# Designing a nanobody against Sm D2

The target is small nuclear ribonucleoprotein Sm D2, a core spliceosomal protein, here from the beech family, Fagaceae. The site is built largely from strands and their connecting loops, with hydrophobic side chains set among charged ones.

Target sequence: MEEDVVKNEEEEFNTGPLSVLMMSVKNNTQVLINCRNNKKLLGRVRAFDRHCNMVLENVREMWTEVPKTGKGKKKAHPVNKDRFISKMFLRGDSVIIVLRNPK

Starting nanobody: QVQLVESGGGLVQPGGSLRLSCAASGFTFSIAVMAWFRQAPGKEREGVSWLFTRTGGATYVDSVKDRFTISRHNANNTVYLQMNMLKPEDTAIYYCAALVPKSSGDPYDATWYWGQGTQVTVSS

Structure prediction before any mutation:
Amino acid sequence: MEEDVVKNEEEEFNTGPLSVLMMSVKNNTQVLINCRNNKKLLGRVRAFDRHCNMVLENVREMWTEVPKTGKGKKKAHPVNKDRFISKMFLRGDSVIIVLRNPK
Amino acid sequence: QVQLVESGGGLVQPGGSLRLSCAASGFTFSIAVMAWFRQAPGKEREGVSWLFTRTGGATYVDSVKDRFTISRHNANNTVYLQMNMLKPEDTAIYYCAALVPKSSGDPYDATWYWGQGTQVTVSS
């Protein structure tokens, strides 16, 4: 074989630890992903591999910022931020945990 | 300049086979997600298969599972779609696509690029 042919791995993922990703692909359901950059992603999985690299769609990216006050040691209140990303690639090494969206 | 050039489309009878090719240039192939999409008349463009070139992992939609196989030849930056047991509902324009990261430090920052498409018609 002179080319790299990739077999379908669907059966491996139906019952394993990555089943939440497979269910998102199959059922067009949302997942919640905690990432190492302190961001959470709520989106739908279109493709993934065994290393948790993912193609995501209709993603709401969410994070919290603490603004600098510019004076002394006084802490500001956290501010919740979000943005919409219609299509994105997520590297698996950025993923801490993937959860089914309960709602 | 990113370029994706599809070839291999045509007219085939039900049950037949076709092999699509996509020659890619203008980006780092080994870090991209390569994909095939298709668009049937009157329908929205839909994904068919994705290949993570860094790891060799692939995903297929259920409607083509066990009939279509995505593959690649890294030395010439080419992606293939082997389509077997073709059905009339597979009739569509097939597009090669590449999702190319803009920065190695930001896992979100990527851009989709699209080829011009190649027609596949499955009919008696």

Numbering runs sequentially along each chain rather than by an antibody scheme. All structures and binding outcomes here come from computation, with nothing measured.

At the start, the binder's CDR2 lies along target residues 46–55, while CDR3 reaches target L41, E61 and the stretch from K87 to S94. Each candidate is compared with the working design, the best so far, which changes only when a candidate improves on it.

## The CDR2 and CDR3 contacts

We begin with F52I+T55S+L99A+P107L. Binder F52 rests on target A47–D49, N53–V55 and F89, and T55 hydrogen-bonds to target D49. Binder L99 touches target V55 and F89, while P107 meets R91 and S94. Predicted affinity is severely compromised. No reliable pose emerges. Losing the broad F52 ring is a plausible cause, but the substitutions cannot be separated.

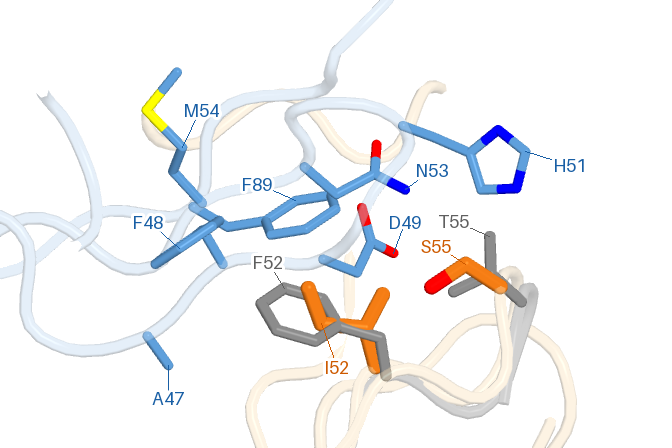
F52I+T55S on the earlier pose near target F48, D49 and F89, with old side chains gray, new ones orange and target residues blue. Each close-up shows one of several predicted models, with close polar atoms joined by dashes; only those that persist from model to model count as bonds in the text.

T55S+L99I revisits the binder's contacts with target D49 and with V55 and F89. All told, this variant is predicted to bind more strongly, and it becomes the working design. Binder S55 only grazes target D49, I99 keeps leucine's partners, and P107 gains a backbone hydrogen bond to target R91. Binder F52 loses some contacts while W50 reaches target V55, so repacking may explain the gain.

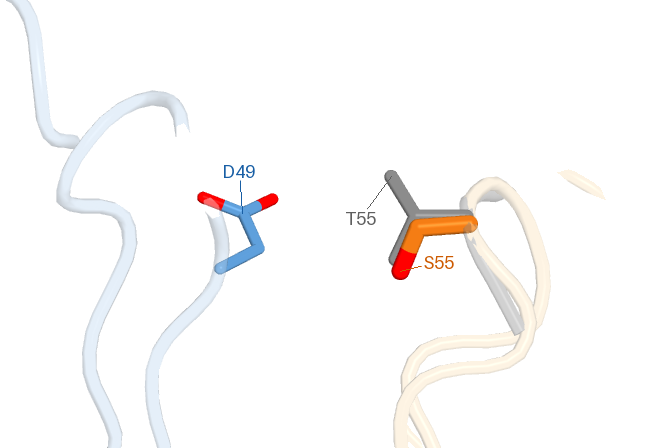
T55S beside target D49, with the old binder laid onto the new pose.

S55G+Y108D changes that serine and binder Y108, which lies against target L41, M88 and L90 and hydrogen-bonds to E61. The modelled variant engages the target far less strongly than the working design does. Its placement is uncertain. Aspartate would bring negative charge to a greasy patch beside target E61, a likely penalty.

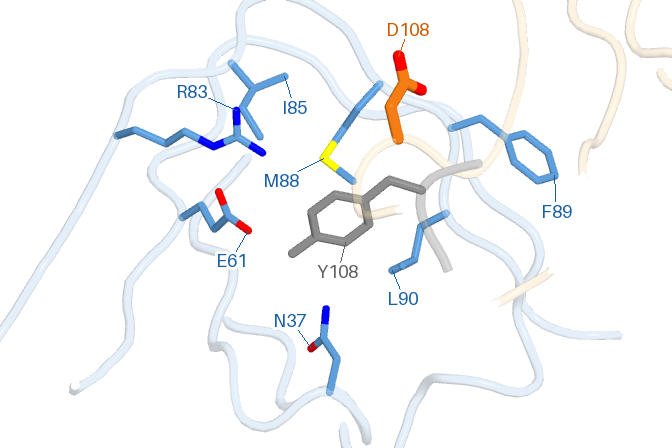
Y108D on the earlier pose near target E61, M88 and L90.

S55P+Y108I alters the same binder positions, by target D49 and the L41 patch. Predicted affinity drops sharply. No convincing complex forms: proline may strain CDR2, or branched isoleucine may fit poorly where a flat ring lay.

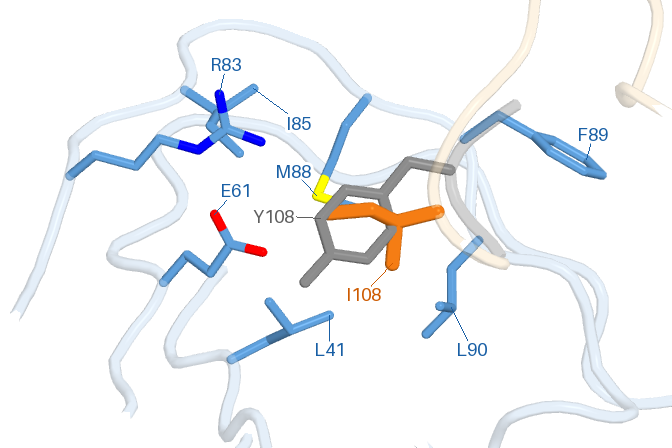
Y108I near target L41, M88 and L90.

In F52Y+S104F, binder F52 starts against target A47–D49 and N53, and S104 brushes target R91. Overall, computed binding is much weaker. The pose is unresolved, but the site around the binder's F52 may lack room for an added hydroxyl.

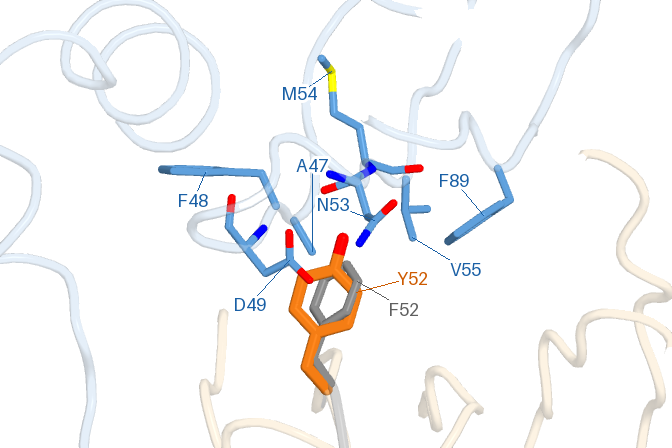
F52Y on the earlier pose near target F48, D49 and N53.

T53I+Y108F changes binder T53, which has no steady partner, and removes the Y108 hydroxyl that bonds to target E61. The variant is predicted to engage more strongly and is carried forward. Binder I53 still has no partner, F108 adds target C35 and K39 to its contacts, and S55 hydrogen-bonds to target D49. Broader packing may compensate for the lost hydroxyl, although I53 could help indirectly.

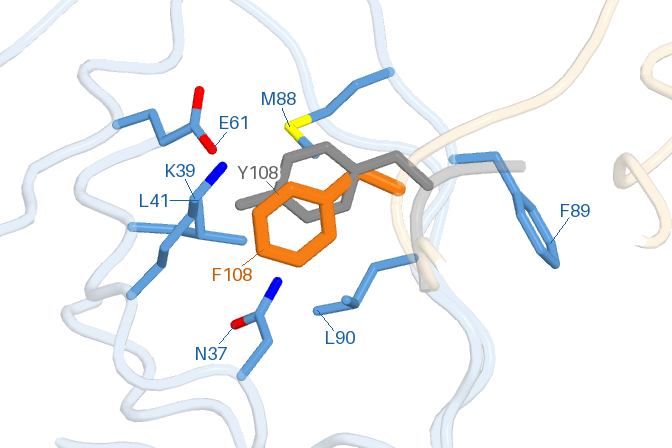
Y108F among target K39, L41, E61 and M88.

## CDR2 and its neighbours

W50F+G57Y+S104Y+D106Y changes binder W50, which sits on target R46, A47 and V55. Binder G57, S104 and D106 only skim target E9 and D49, R91, and N37, respectively. Predicted affinity is compromised. Binder F50 keeps tryptophan's partners, Y57 reaches target F13, M22 and F48, and Y106 meets target N37, while Y104 finds nothing steady. Binder S55 loses its bonds to target D49 and R50, so the added bulk may displace the loop.

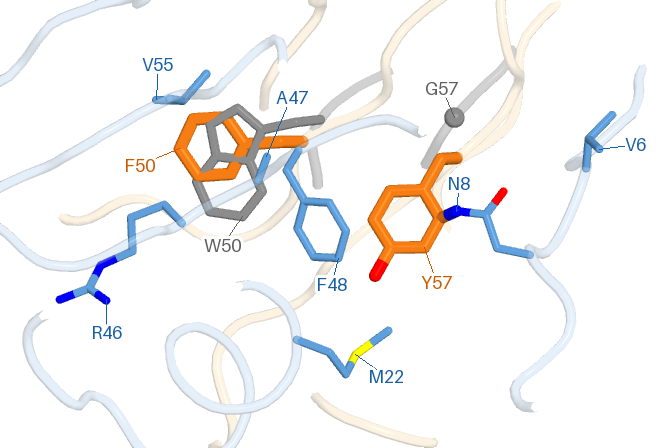
W50F+G57Y near target M22, R46, F48 and V55.

L51Y+F52Y+F108G+W112L replaces binder residues touching, in order, target V6, the A47–M54 region, the L41 patch, and V55, K87 and M88. Taken together, these are expected to weaken binding greatly. No dependable pose remains, perhaps because CDR3 loses two rings while CDR2 grows more crowded.

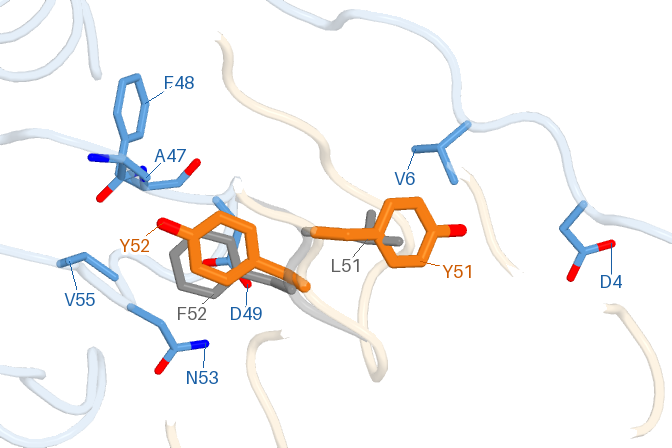
L51Y+F52Y on the earlier pose near target V6, F48 and D49.

In V33A+S55R+G56Y+D106T, binder V33 starts on target F89, and S55 bonds to target D49 and R50. Binder G56 grazes target V6 and K7, and D106 grazes target N37. Modelled engagement falls far below that of the working design. The binder has no clear placement. Arginine could in principle pair with target D49, but it and tyrosine may overfill this turn.

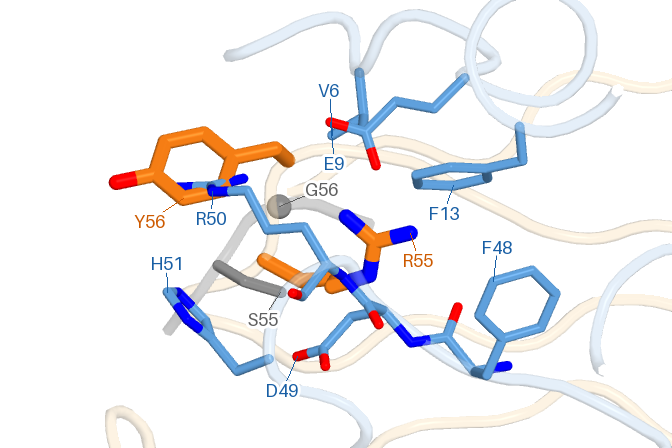
S55R+G56Y on the earlier pose near target D49, R50 and H51.

F52L+W112V replaces the binder's rings on the target's A47–M54 region and on V55, K87 and M88. Predicted affinity is heavily compromised. With no trustworthy pose, we can only infer that smaller aliphatic groups cover one or both surfaces poorly.

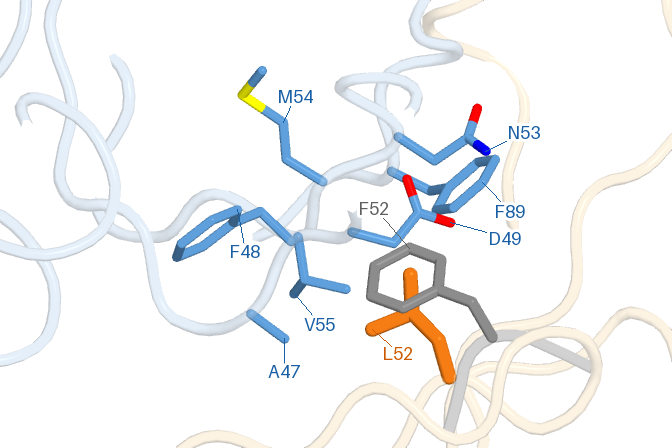
F52L near target A47, F48 and M54.

F52A+G56Y+G57R+A58D changes the same phenylalanine and small binder residues that skim target V6, K7, E9 and D49. On balance, the variant is predicted to bind far more weakly. It finds no settled position. Alanine would leave a gap, and replacing the glycines may restrict the turn.

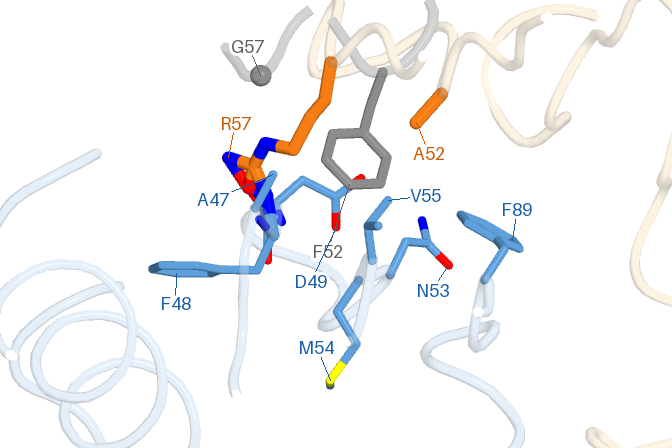
F52A+G57R on the earlier pose near target F48, D49 and N53.

## The CDR3 surface

S104R+P107S changes binder S104, at the fringe of target R91, and P107, which touches target N37, R91 and S94. The modelled variant engages about as strongly as the working design, which stays. Binder R104 has no steady contact. Binder S107 keeps the backbone bond to target R91 and hydrogen-bonds to S94, perhaps offsetting proline's lost packing.

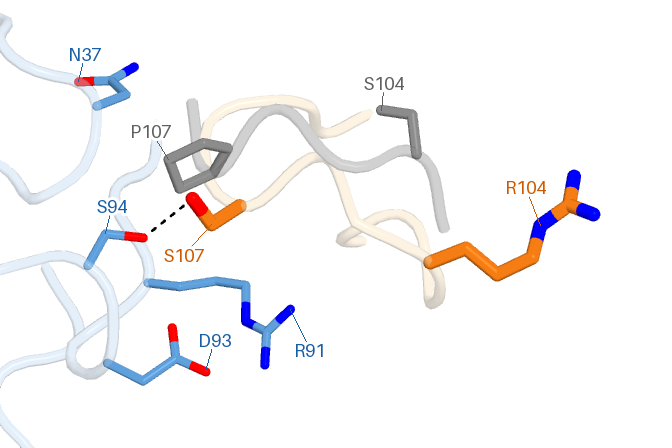
S104R+P107S near target N37, R91 and S94.

S55A+F108N removes the binder hydroxyl bonded to target D49 and the ring on the L41 patch. Predicted affinity is essentially unaltered. Binder A55 only grazes its neighbours, and N108 retains just target M88. The contacts do not explain this tolerance, but apparently neither group is indispensable.

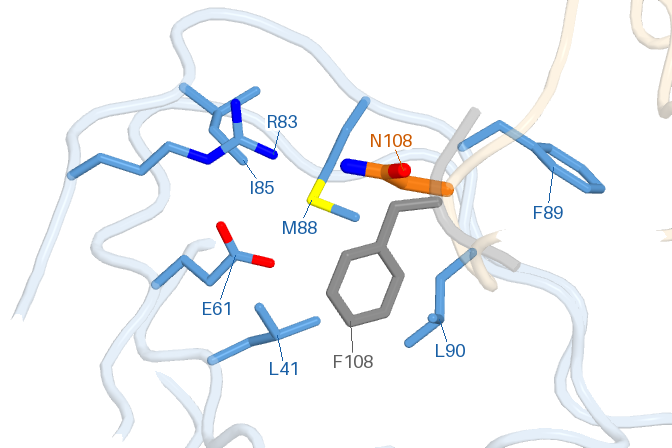
F108N near target L41, E61 and M88.

S104E+P107S again changes the binder residues beside target R91. All told, computed binding is about the same. Binder E104 finds no steady partner, and S107 now merely brushes target F89. Tolerance of either charge suggests that binder position 104 faces solvent.

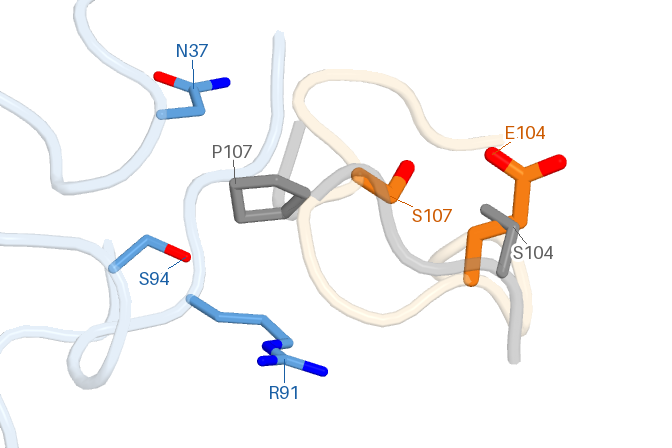
S104E+P107S near target N37, R91 and S94.

## Around target F89

V33P+F52R+G56L+F108V changes binder residues that meet, in order, target F89, the A47–M54 region, the edge of V6 and K7, and the L41 patch. The variant is predicted to engage far less strongly. No credible pose results. Burying arginine or distorting CDR1 with proline could each be responsible.

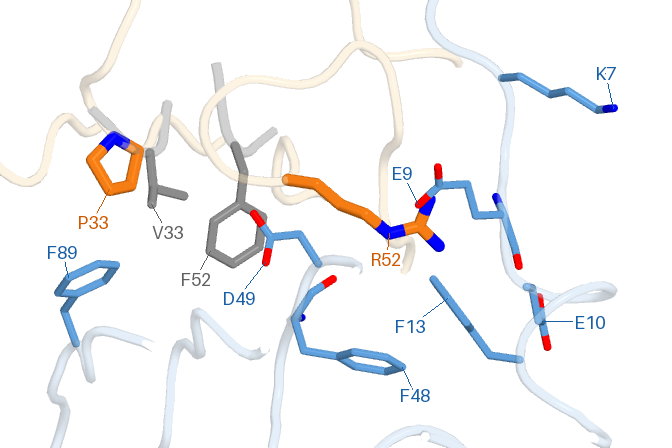
V33P+F52R on the earlier pose near target F48, D49 and F89.

V33Y+F108Y enlarges the binder's contact with target F89 and restores tyrosine on the L41 patch. Predicted affinity suffers greatly. The pose is uncertain. Since earlier working designs carried Y108, crowding by binder Y33 is the likelier cause.

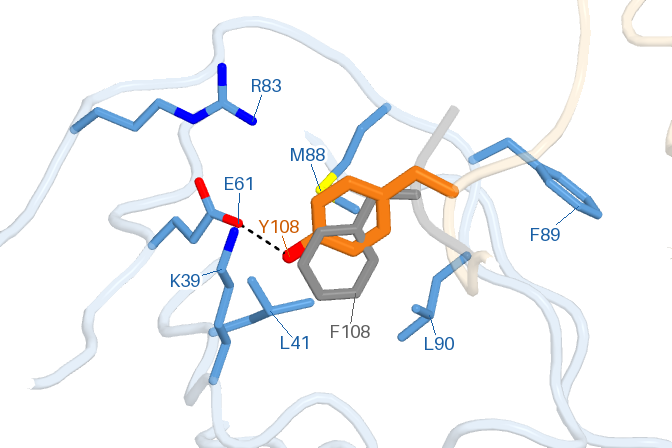
F108Y near target L41, E61 and M88.

V33P+P101F replaces two binder residues that both rest on target F89. Altogether, expected binding is much weaker. No reliable arrangement appears. Moving proline between loops may reshape both, and the new ring may crowd target F89.

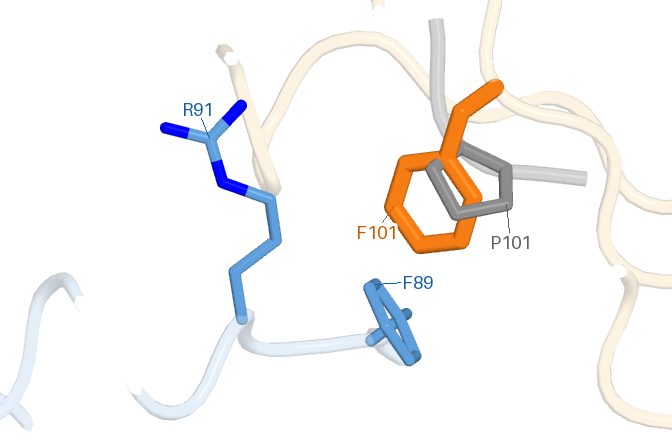
P101F on the earlier pose near target F89 and R91.

In T28I+I99A+P107S+F108Y, binder T28 starts without a steady partner, I99 touches target V55 and F89, P107 lies by target R91, and F108 covers the L41 patch. The modelled variant engages more strongly and becomes the working design. Binder I28 stays out of contact, A99 keeps target F89, S107 hydrogen-bonds to target S94, and Y108 bonds to target N37 and E61. Binder V33 and F52 now reach target V55, and F52 regains target F89. Alanine may let them settle closer, though no substitution earns sole credit.

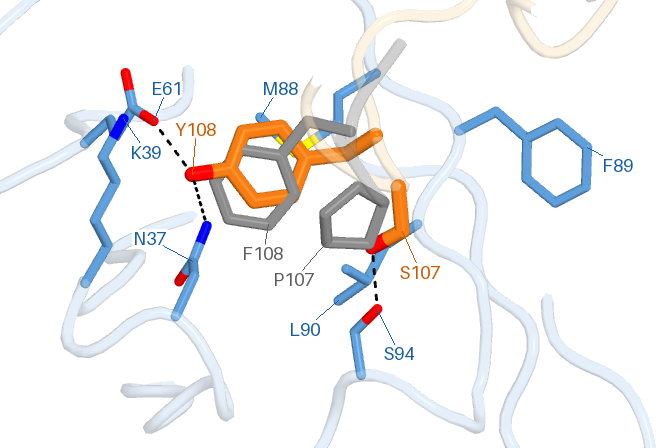
P107S+F108Y near target N37, E61, M88 and S94.

V33L+G56D+T59G+A110V changes binder V33, on target V55 and F89, and G56, which has no steady partner. Binder T59 touches target A47, and A110 touches target F89. Predicted affinity is severely compromised. The pose shifts: binder L33 loses target F89, V110 spreads across target K87–F89, and D56 and G59 lack steady contacts. Binder W50 leaves target R46 and V55 for V25 and F48. Extra bulk around target F89 may push the binder out of register.

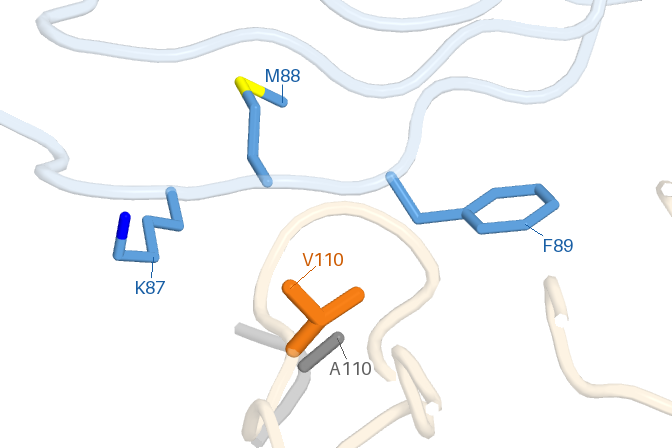
A110V near target K87, M88 and F89, with the old binder laid onto the new pose.

## What the target asks of a binder

The best design is the one produced by T28I+I99A+P107S+F108Y. Relative to the start, it carries T28I+T53I+T55S+L99A+P107S. Its interface is modelled with confidence, and its predicted binding is far stronger.

Final sequence: QVQLVESGGGLVQPGGSLRLSCAASGFIFSIAVMAWFRQAPGKEREGVSWLFIRSGGATYVDSVKDRFTISRHNANNTVYLQMNMLKPEDTAIYYCAAAVPKSSGDSYDATWYWGQGTQVTVSS

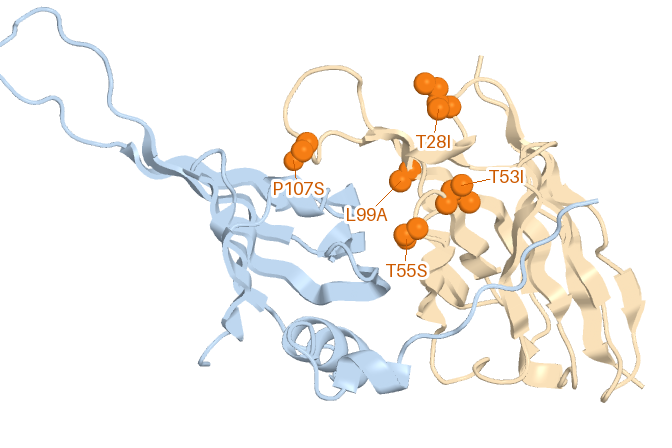
The final complex, with the target pale blue, the binder pale orange and side chains that differ from the start as orange spheres.

The predictions favor a hydrophobic centre on target V55 and F89. Binder F52 spans this centre and target A47–D49, with W50 alongside and W112 on target V55 and K87. Compact binder residues V33, A99, P101 and A110 surround target F89. Every candidate replacing F52 or V33 fares much worse, although each also carries other substitutions.

At the edges, the predictions favor small binder side chains such as serine at 55 and 107, able to hydrogen-bond to target D49 and S94. Tyrosine or phenylalanine at binder position 108 suits the target's L41, M88 and L90 patch, though asparagine is tolerated in one pairing. Binder position 104 accepts either charge.

The predictions argue against added bulk around target F89, large side chains in the binder's 55–57 turn, aliphatic replacements for its central rings, and an acidic residue at 108 beside target E61.